Swaps at the interface of a minibinder for a Dyadobacter receiver domain

The target was a response regulator receiver domain-containing protein from Dyadobacter, possibly one domain of a longer chain. Such domains typically receive a phosphoryl group on an aspartate in two-component signalling. The binder was a minibinder of 64 residues. All structures and binding effects given here are model predictions, and experiments might show something different.

Target sequence: MKIPPFEVAIVDDNALVRHATRYMLSNNNINIAFEAENGQDCIEKMQQSSQKPDIIVLDMEMPIMTGFQAAVILKKNWPLTKIIAFSGRDDSESIRDILAAGADFFLSKHSEPAAFISLVRSASGLV

Starting binder sequence: HIRYEILKPFPYRKNGNNFAVGLFRMSDGRMVIQAKDDKDSIRFDVPEEDAEAVFDEFKELIKQ

The predicted pose of the binder on its target:
């Protein structure tokens, strides 16, 4: 039996982070739906897409539209897409605020490398 | 915590911004790349056979 395709979108304003995230997903045979440089870009790509990603890896601190603002809009308009908040801020208050905005999961940018792929795979099983 | 050895440091400054990409060997044997600028840092595992090529890829990315 073939496992259905699973697609991830990468949303981060930092080109280094996007490139590294793309590498981690591709090296683990996880398909990339699109990449976006801010929350507004992400929303526009979601609106234009005929097939939505299963997961959005969403940076919380971005120009134009923050990840907090984007999470609210994404959860309202596309509730079936899971949101992994990927943040350089990992204090308890920041995590609480991120989850309250609508993120389904949280991952610190300070986490061990294996944690990223493990969480993406775990989240895909819960779709 | 796991100790590490720095195999290839590459600090780089461009237009007032500080960048770095580094290739590390961890004490558990993993090869890790760290890429960072003034805002963010990210680390990821790389297969040893790919490590130098991926490091060079990130080095060129920060020079753009």
């Amino acid at each position: 039996m073939k496992i259905p395709p699973f697609e991830v979108a990468i949303v981060d304003d930092n080109a280094l982070v996007r490139h590294a995230t793309r590498y981690m997903l591709s090296n683990n045979n996880i398909n990339i739906a699109f990449e976006a440089e801010n929350g507004q870009d992400c929303i526009e790509k979601m609106q234009q897409s005929s097939q939505k990603p299963d997961i959005i890896v969403l940076d919380m601190e971005m120009p134009i539209m923050t990840g907090f603002q984007a999470a609210v809009i994404l959860k309202k308009n596309w509730p079936l897409t899971k949101i992994i908040a990927f943040s350089g801020r990992d204090d308890s208050e920041s995590i609480r605020d991120i989850l309250a905005a609508g993120a389904d999961f949280f991952l610190s940018k300070h986490s061990e490398p294996a944690a990223f792929i493990s969480l993406v795979r775990s989240a895909s099983g819960l779709v | 915590h796991i100790r590490y050895e720095i195999l290839k440091p590459f600090p780089y400054r461009k237009n007032g911004n500080n960048f770095a990409v580094g290739l590390f060997r961890m004490s558990d044997g993993r090869m890790v790349i760290q890429a960072k600028d003034d805002k963010d840092s990210i680390r990821f595992d790389v297969p040893e056979e790919d490590a130098e090529a991926v490091f060079d890829e990130f080095k060129e990315l920060i020079k753009q």

The target site combined three kinds of surface. One helix offered a largely nonpolar strip, with A15, L16, V17, A20, Y23 and M24, interrupted by the polar H19 and bordered by F86 from a strand. Nearby loops carried the acids D12, D13, D59 and E61. Another loop, K109 to P113, brought charged and polar groups and a proline, followed by A114.

In the starting model, the binder's fourth strand lay over the middle of this site, with I42 against V17, A20, M24 and F86, and F44 against A20, Y23 and M24. Binder K39 formed salt bridges with target D13 and D59, and R43 formed one with E112. The binder's first helix placed F58, L61 and I62 along the target helix. This design was the first template, and each trial was compared with the template then in force.

The first trial combined K36->Y and F58->H. Binder K36, in strand 3, only grazed the target's L16, while F58, in helix 1, lay against H19 and A20. Binding after the two swaps was predicted to be far weaker, and the template was kept. Y36 still grazed L16, but H58 kept only H19. Histidine is smaller and more polar than phenylalanine, which may explain the lost contact with A20, though the trial did not separate the swaps.

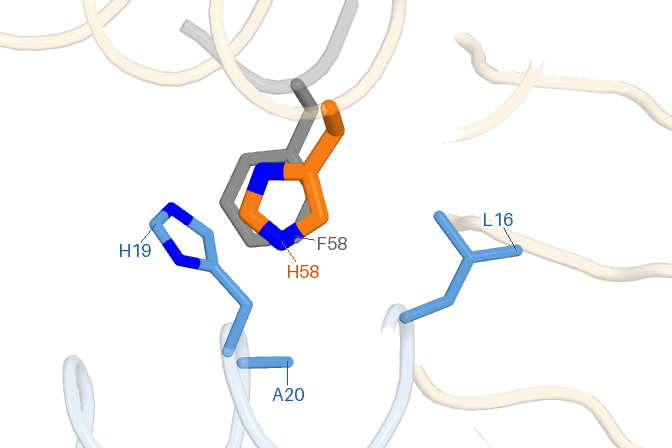
Close-up of F58->H, with the old side chain in gray, the new one in orange and the target's L16, H19 and A20 in blue. In every panel, a dashed line is a polar contact in that particular model; the text goes by what most predictions agree on, which may be fewer bonds.

The second trial introduced A35->P and D37->P. Binder A35 had no steady target contact, whereas D37, in a loop, hydrogen-bonded to the target's N14 and touched L16. Introduced into this binder, the pair was a large setback for predicted binding, and the template stood. The model gave no reliable placement for the new residues. Proline's side chain cannot hydrogen-bond, so the loss of the N14 contact may have contributed.

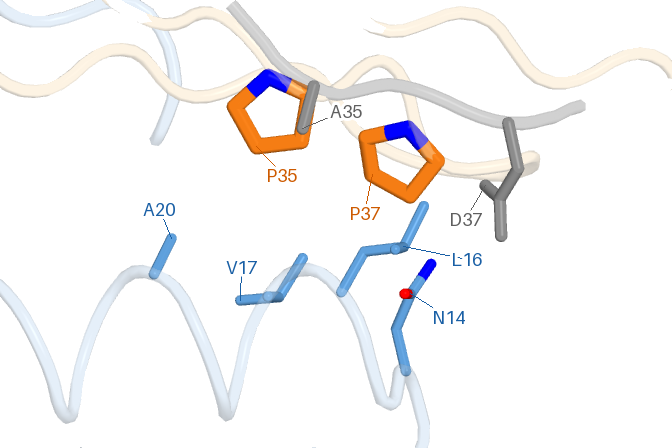
Close-up of D37->P and A35->P, with the target's N14, L16, V17 and A20.

The third trial made three swaps: R43->T, E57->K and I62->E. In the template, binder R43 paired with the target's E112 and hydrogen-bonded to the backbone of H110, E57 hydrogen-bonded to H19, and I62 rested on L16. The triple-swap form of the binder was predicted to grip the target far less tightly, so the template did not change. No trustworthy interface was modelled. Charge is a plausible reason, since R43->T removed E112's partner and I62->E set an acid beside a nonpolar leucine, but the shares cannot be divided.

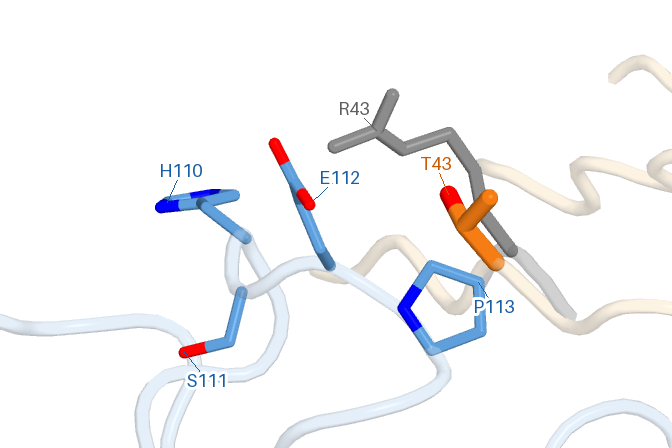
Close-up of R43->T, with the target's H110, S111, E112 and P113.

The fourth trial paired N17->E with D45->N. Binder N17, in strand 2, had no steady target contact, and D45, in strand 4, sat against the target's P113. Binding after these swaps was predicted to be about the same, and the template was retained. E17 still made no steady contact and N45 stayed on P113. Asparagine removes the charge of aspartate but remains polar, which may be why little changed.

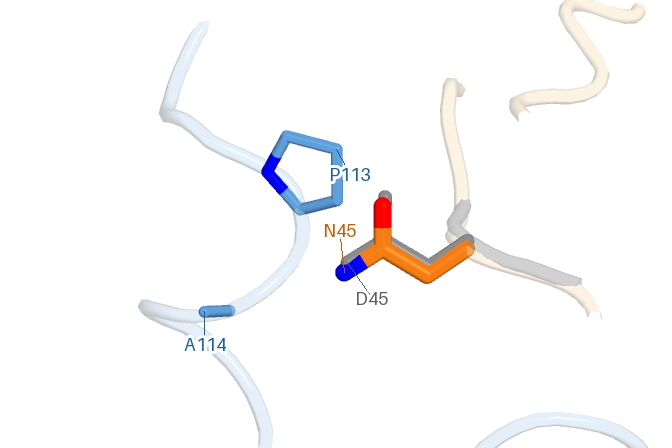
Close-up of D45->N, with the target's P113 and A114.

The fifth trial swapped I6->L, G22->L and E52->D, in strand 1, strand 2 and helix 1 of the binder. None of the old residues had a steady target contact. Introduced into this binder, the set was an improvement for predicted binding, and the triple variant became the template. The new residues did not touch the target steadily either, so the contacts do not explain the gain or show which swap supplied it.

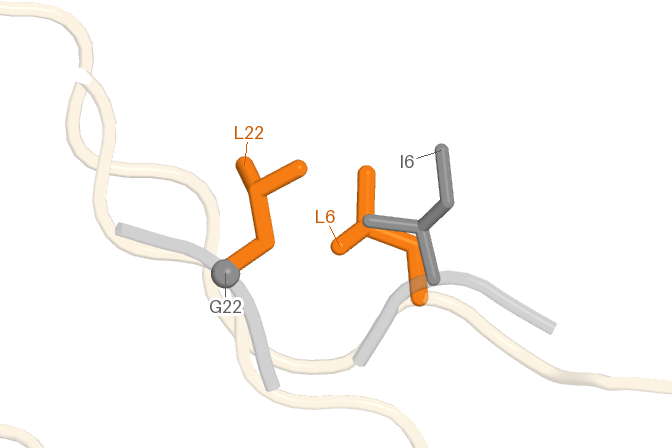
Close-up of I6->L and G22->L, with no target residue close enough to be drawn.

The sixth trial combined I42->Y and R43->E. Binder I42 still filled the space among the target's V17, A20, M24 and F86, while R43 now made only slight contact with M24 and P113. The double-swap form was predicted to grip the target far less tightly, and it was not carried forward. The interface could not be modelled with confidence. One possible reason is that E43 brought negative charge towards the acidic E112, but I42->Y may have been equally responsible.

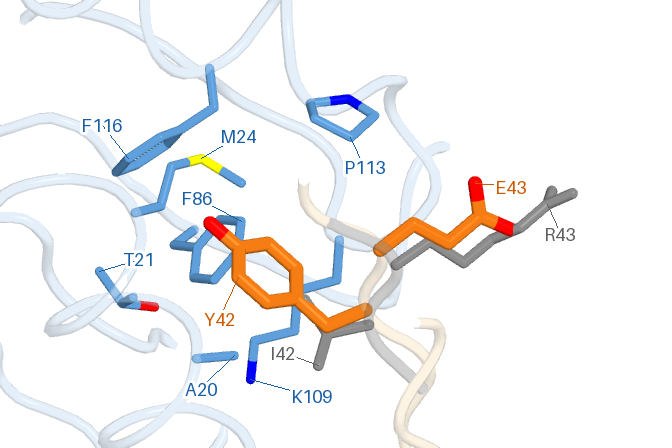
Close-up of I42->Y and R43->E, with the target's A20, T21, M24, F86, K109, P113 and F116.

The seventh trial tested position 42 alone, with I42->W. The old isoleucine had the same four target neighbours, V17, A20, M24 and F86. Binding after I42->W was predicted to be far weaker, and the template remained. The model found no dependable position for W42. Tryptophan is much larger than isoleucine, so a lack of room is a reasonable inference.

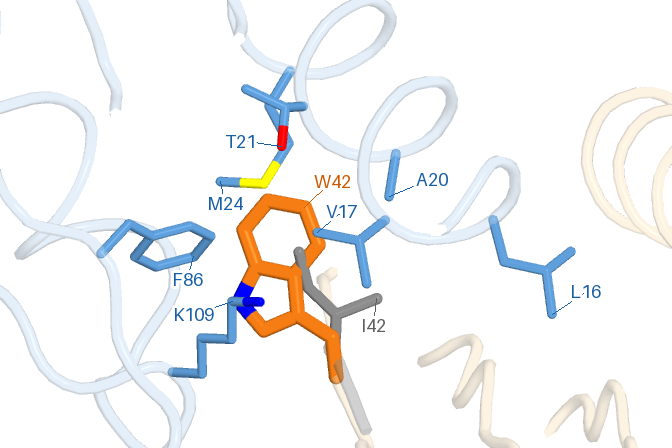
Close-up of I42->W, with the target's L16, V17, A20, T21, M24, F86 and K109.

The eighth trial tested R43->Y alone. Binder R43 made only slight contact with the target's M24 and P113. Introduced into this binder, R43->Y was a large setback for modelled binding, and the template was unchanged. Y43 did settle against P113, but elsewhere binder F19 lost its contact with L16 and K39 its hydrogen bond to the backbone of E61. The swap also removed a positive charge near E112, which may have mattered more than the added proline contact.

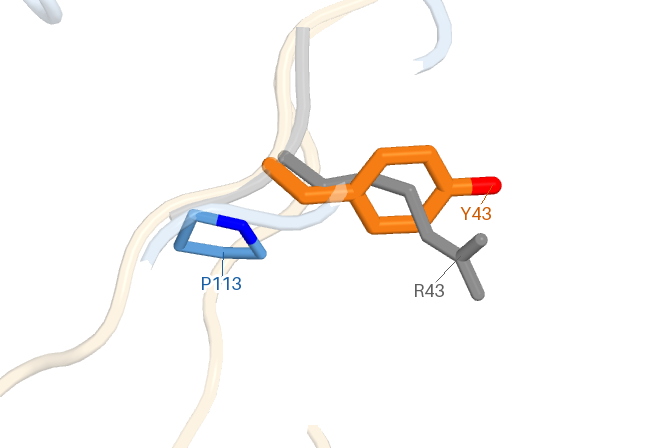
Close-up of R43->Y, with the target's P113.

The ninth trial combined V21->A, in strand 2, with K63->L, in helix 1. Neither old residue had a steady target contact. The double-swap form was predicted to grip the target more tightly, and it became the template. A21 and L63 made no steady contact themselves. Binder F58 gained L16, while K39 lost its hydrogen bond to the E61 backbone and D45 its firm contact with P113. This mixed exchange does not account for the gain.

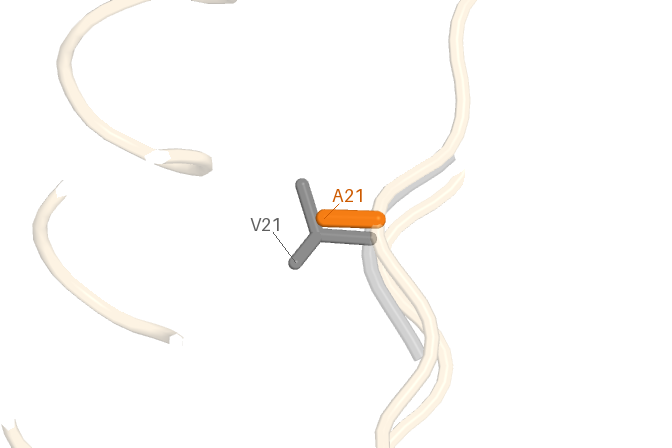
Close-up of V21->A, with no target residue close enough to be drawn.

The tenth trial was the single swap D45->L. Binder D45 now made only slight contact with the target's Y23 and P113. Binding after D45->L was predicted to be stronger, and this variant became the template. L45 lay against P113 and A114, a nonpolar pair that probably suits leucine better than a charged aspartate. Binder V32 also reached P113, and K39 regained D59 and the E61 backbone, although R43 lost its salt bridge with E112 and E57 its packing against H19.

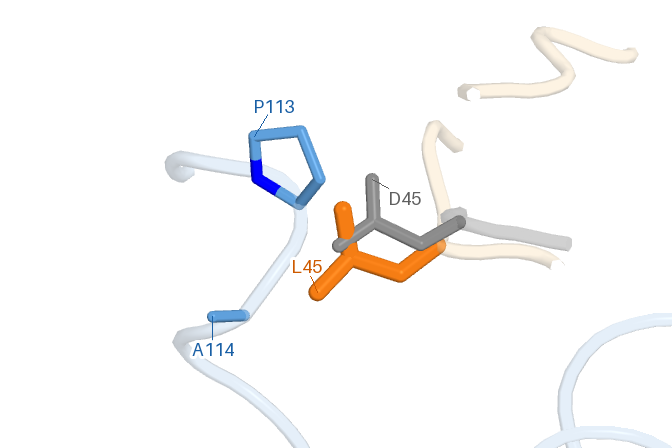
Close-up of D45->L, with the target's P113 and A114.

The eleventh trial swapped S41->Y, P47->M and F58->T. Binder S41 lightly touched the target's K109, P47 lightly touched Y23 and N27, and F58 lay against H19 and A20. Introduced into this binder, the three swaps were a large setback for predicted binding, and the template held. No reliable pose emerged. Threonine is smaller than phenylalanine and lacks its ring, so lost packing at 58 is one candidate, but the trial does not isolate it.

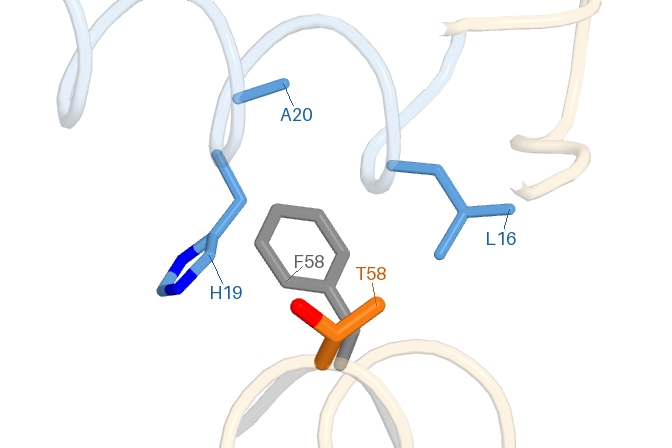
Close-up of F58->T, the variant laid onto the earlier design's pose, with the target's L16, H19 and A20.

The twelfth trial paired P47->W with V54->Y. Binder P47 again touched the target's Y23 and N27 lightly, and V54, in helix 1, rested on Y23. The double-swap form was predicted to grip the target far less tightly, and the template was kept. Neither new side chain could be placed with confidence. Both are much bulkier than the residues they replaced, so crowding near Y23 is possible.

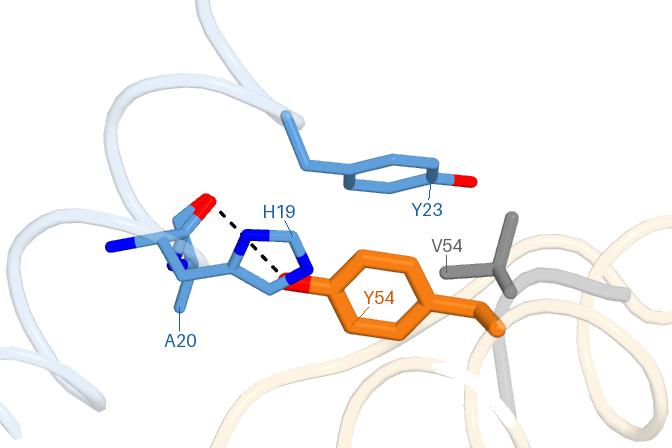
Close-up of V54->Y, with the target's H19, A20 and Y23.

The thirteenth trial combined R43->Q and L61->M. Binder R43 now lay against the target's P113, and L61 against L16 and H19. Binding after the two swaps was predicted to be weaker, and the template stayed. Q43 kept P113, while M61 kept both its neighbours and added A15. The listed contacts therefore do not explain the loss, though the missing positive charge at 43 may have contributed.

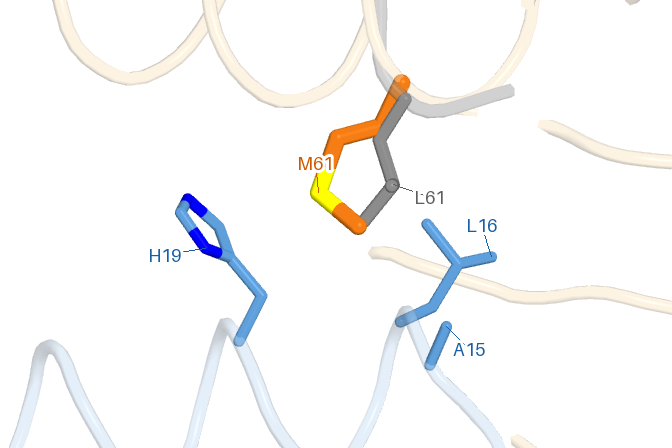
Close-up of L61->M, with the target's A15, L16 and H19.

The fourteenth trial swapped I42->Q and F44->W. Binder I42 faced the target's A20, M24 and F86, and F44 faced A20, Y23 and M24. Introduced into this binder, the pair was a large setback for modelled binding, and the template did not change. The model did not settle on an interface. Glutamine would put a polar group among nonpolar neighbours, a likely cost, but F44->W could also have contributed.

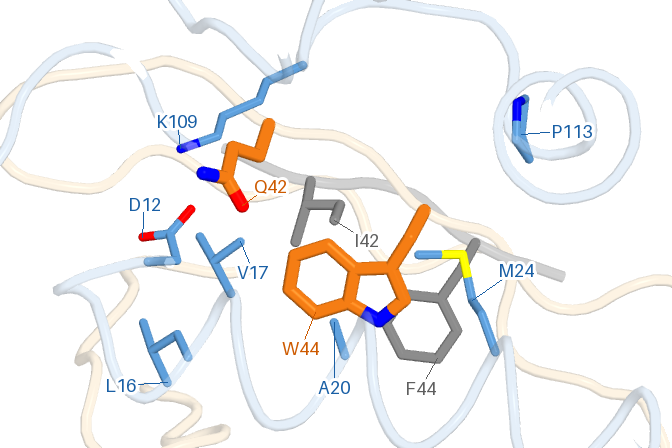
Close-up of I42->Q and F44->W, the variant laid onto the earlier design's pose, with the target's D12, L16, V17, A20, M24, K109 and P113.

The fifteenth trial made I42->E, L45->F and V54->F together. The old binder residues touched A20, M24 and F86 from position 42, P113 and A114 from 45, and Y23 from 54. The triple-swap form was predicted to grip the target far less tightly, and the template was retained. Its contacts could not be assigned reliably. A charged glutamate in the nonpolar setting of position 42 is a plausible cause, but the two phenylalanines were not tested apart from it.

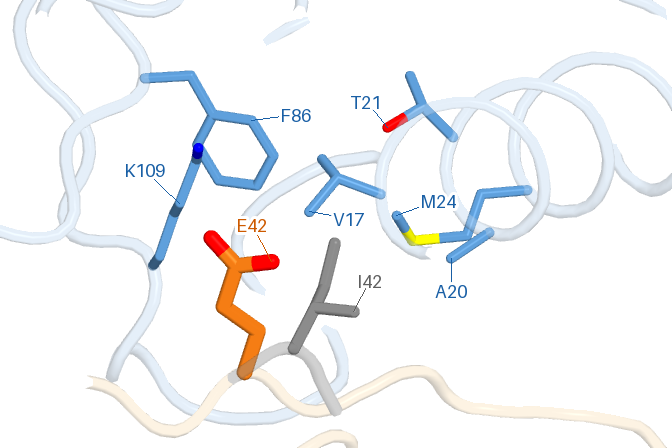
Close-up of I42->E, the variant laid onto the earlier design's pose, with the target's V17, A20, T21, M24, F86 and K109.

The sixteenth trial combined F19->W, K39->Y and R43->Q. Binder F19 touched the target's L16, K39 paired with D13 and D59 and hydrogen-bonded to the E61 backbone, and R43 lay against P113. Binding after the three swaps was predicted to be weaker, and the template stood. W19 kept L16, and Q43 kept P113 while gaining a hydrogen bond to the S111 backbone. Y39, however, had no steady contact. Tyrosine lacks lysine's positive charge, so the lost pairing with the acids is a likely reason, though not an isolated one.

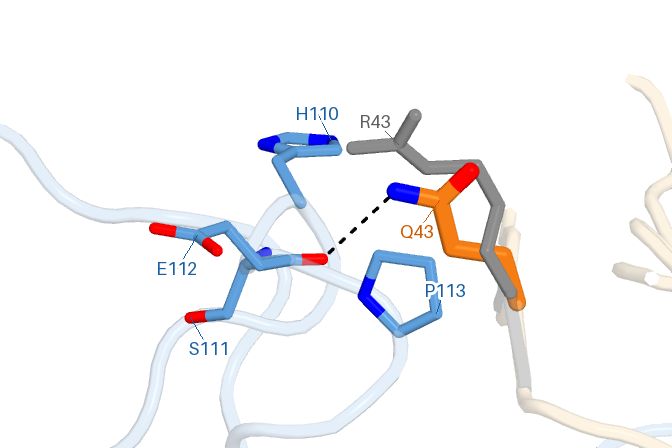
Close-up of R43->Q, with the target's H110, S111, E112 and P113.

The best design overall was therefore the template set by D45->L, which also carried I6->L, G22->L, E52->D, V21->A and K63->L. Its binding was predicted to be far stronger than that of the starting design.

Final binder sequence: HIRYELLKPFPYRKNGNNFAALLFRMSDGRMVIQAKDDKDSIRFLVPEEDADAVFDEFKELILQ

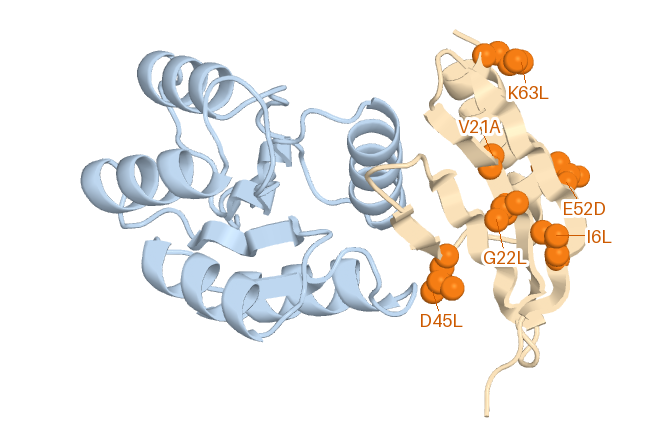
The whole final complex, with the target in pale blue, the binder in pale orange and the side chains that differ from the start as orange spheres.

For this target, the predictions favor a nonpolar centre flanked by well-placed charge. Position 42 of the binder calls for isoleucine against A20, M24 and F86: tryptophan alone was predicted to be far worse, and tyrosine, glutamine and glutamate fared as badly in combinations. F44 and F58 supply aromatic packing along the target helix, and V54, L61 and I62 extend the nonpolar contact, although their replacements were tested only alongside other swaps. Position 45 favors leucine beside P113 and A114, while asparagine, tested with N17->E, brought no gain.

Lysine at 39 suits the acids D13 and D59, and D37 can hydrogen-bond to N14, but the evidence from swaps at both positions is shared with other changes. Arginine at 43 is better supported, since every replacement tried there was predicted to weaken binding, including tyrosine alone. Its positive charge near E112 may matter, even though the final model shows contact only with P113. The predictions advise against polar or oversized side chains at 42 and against giving up the positive charge at 43. They also favored two sets of swaps away from the interface, for reasons the contacts do not reveal.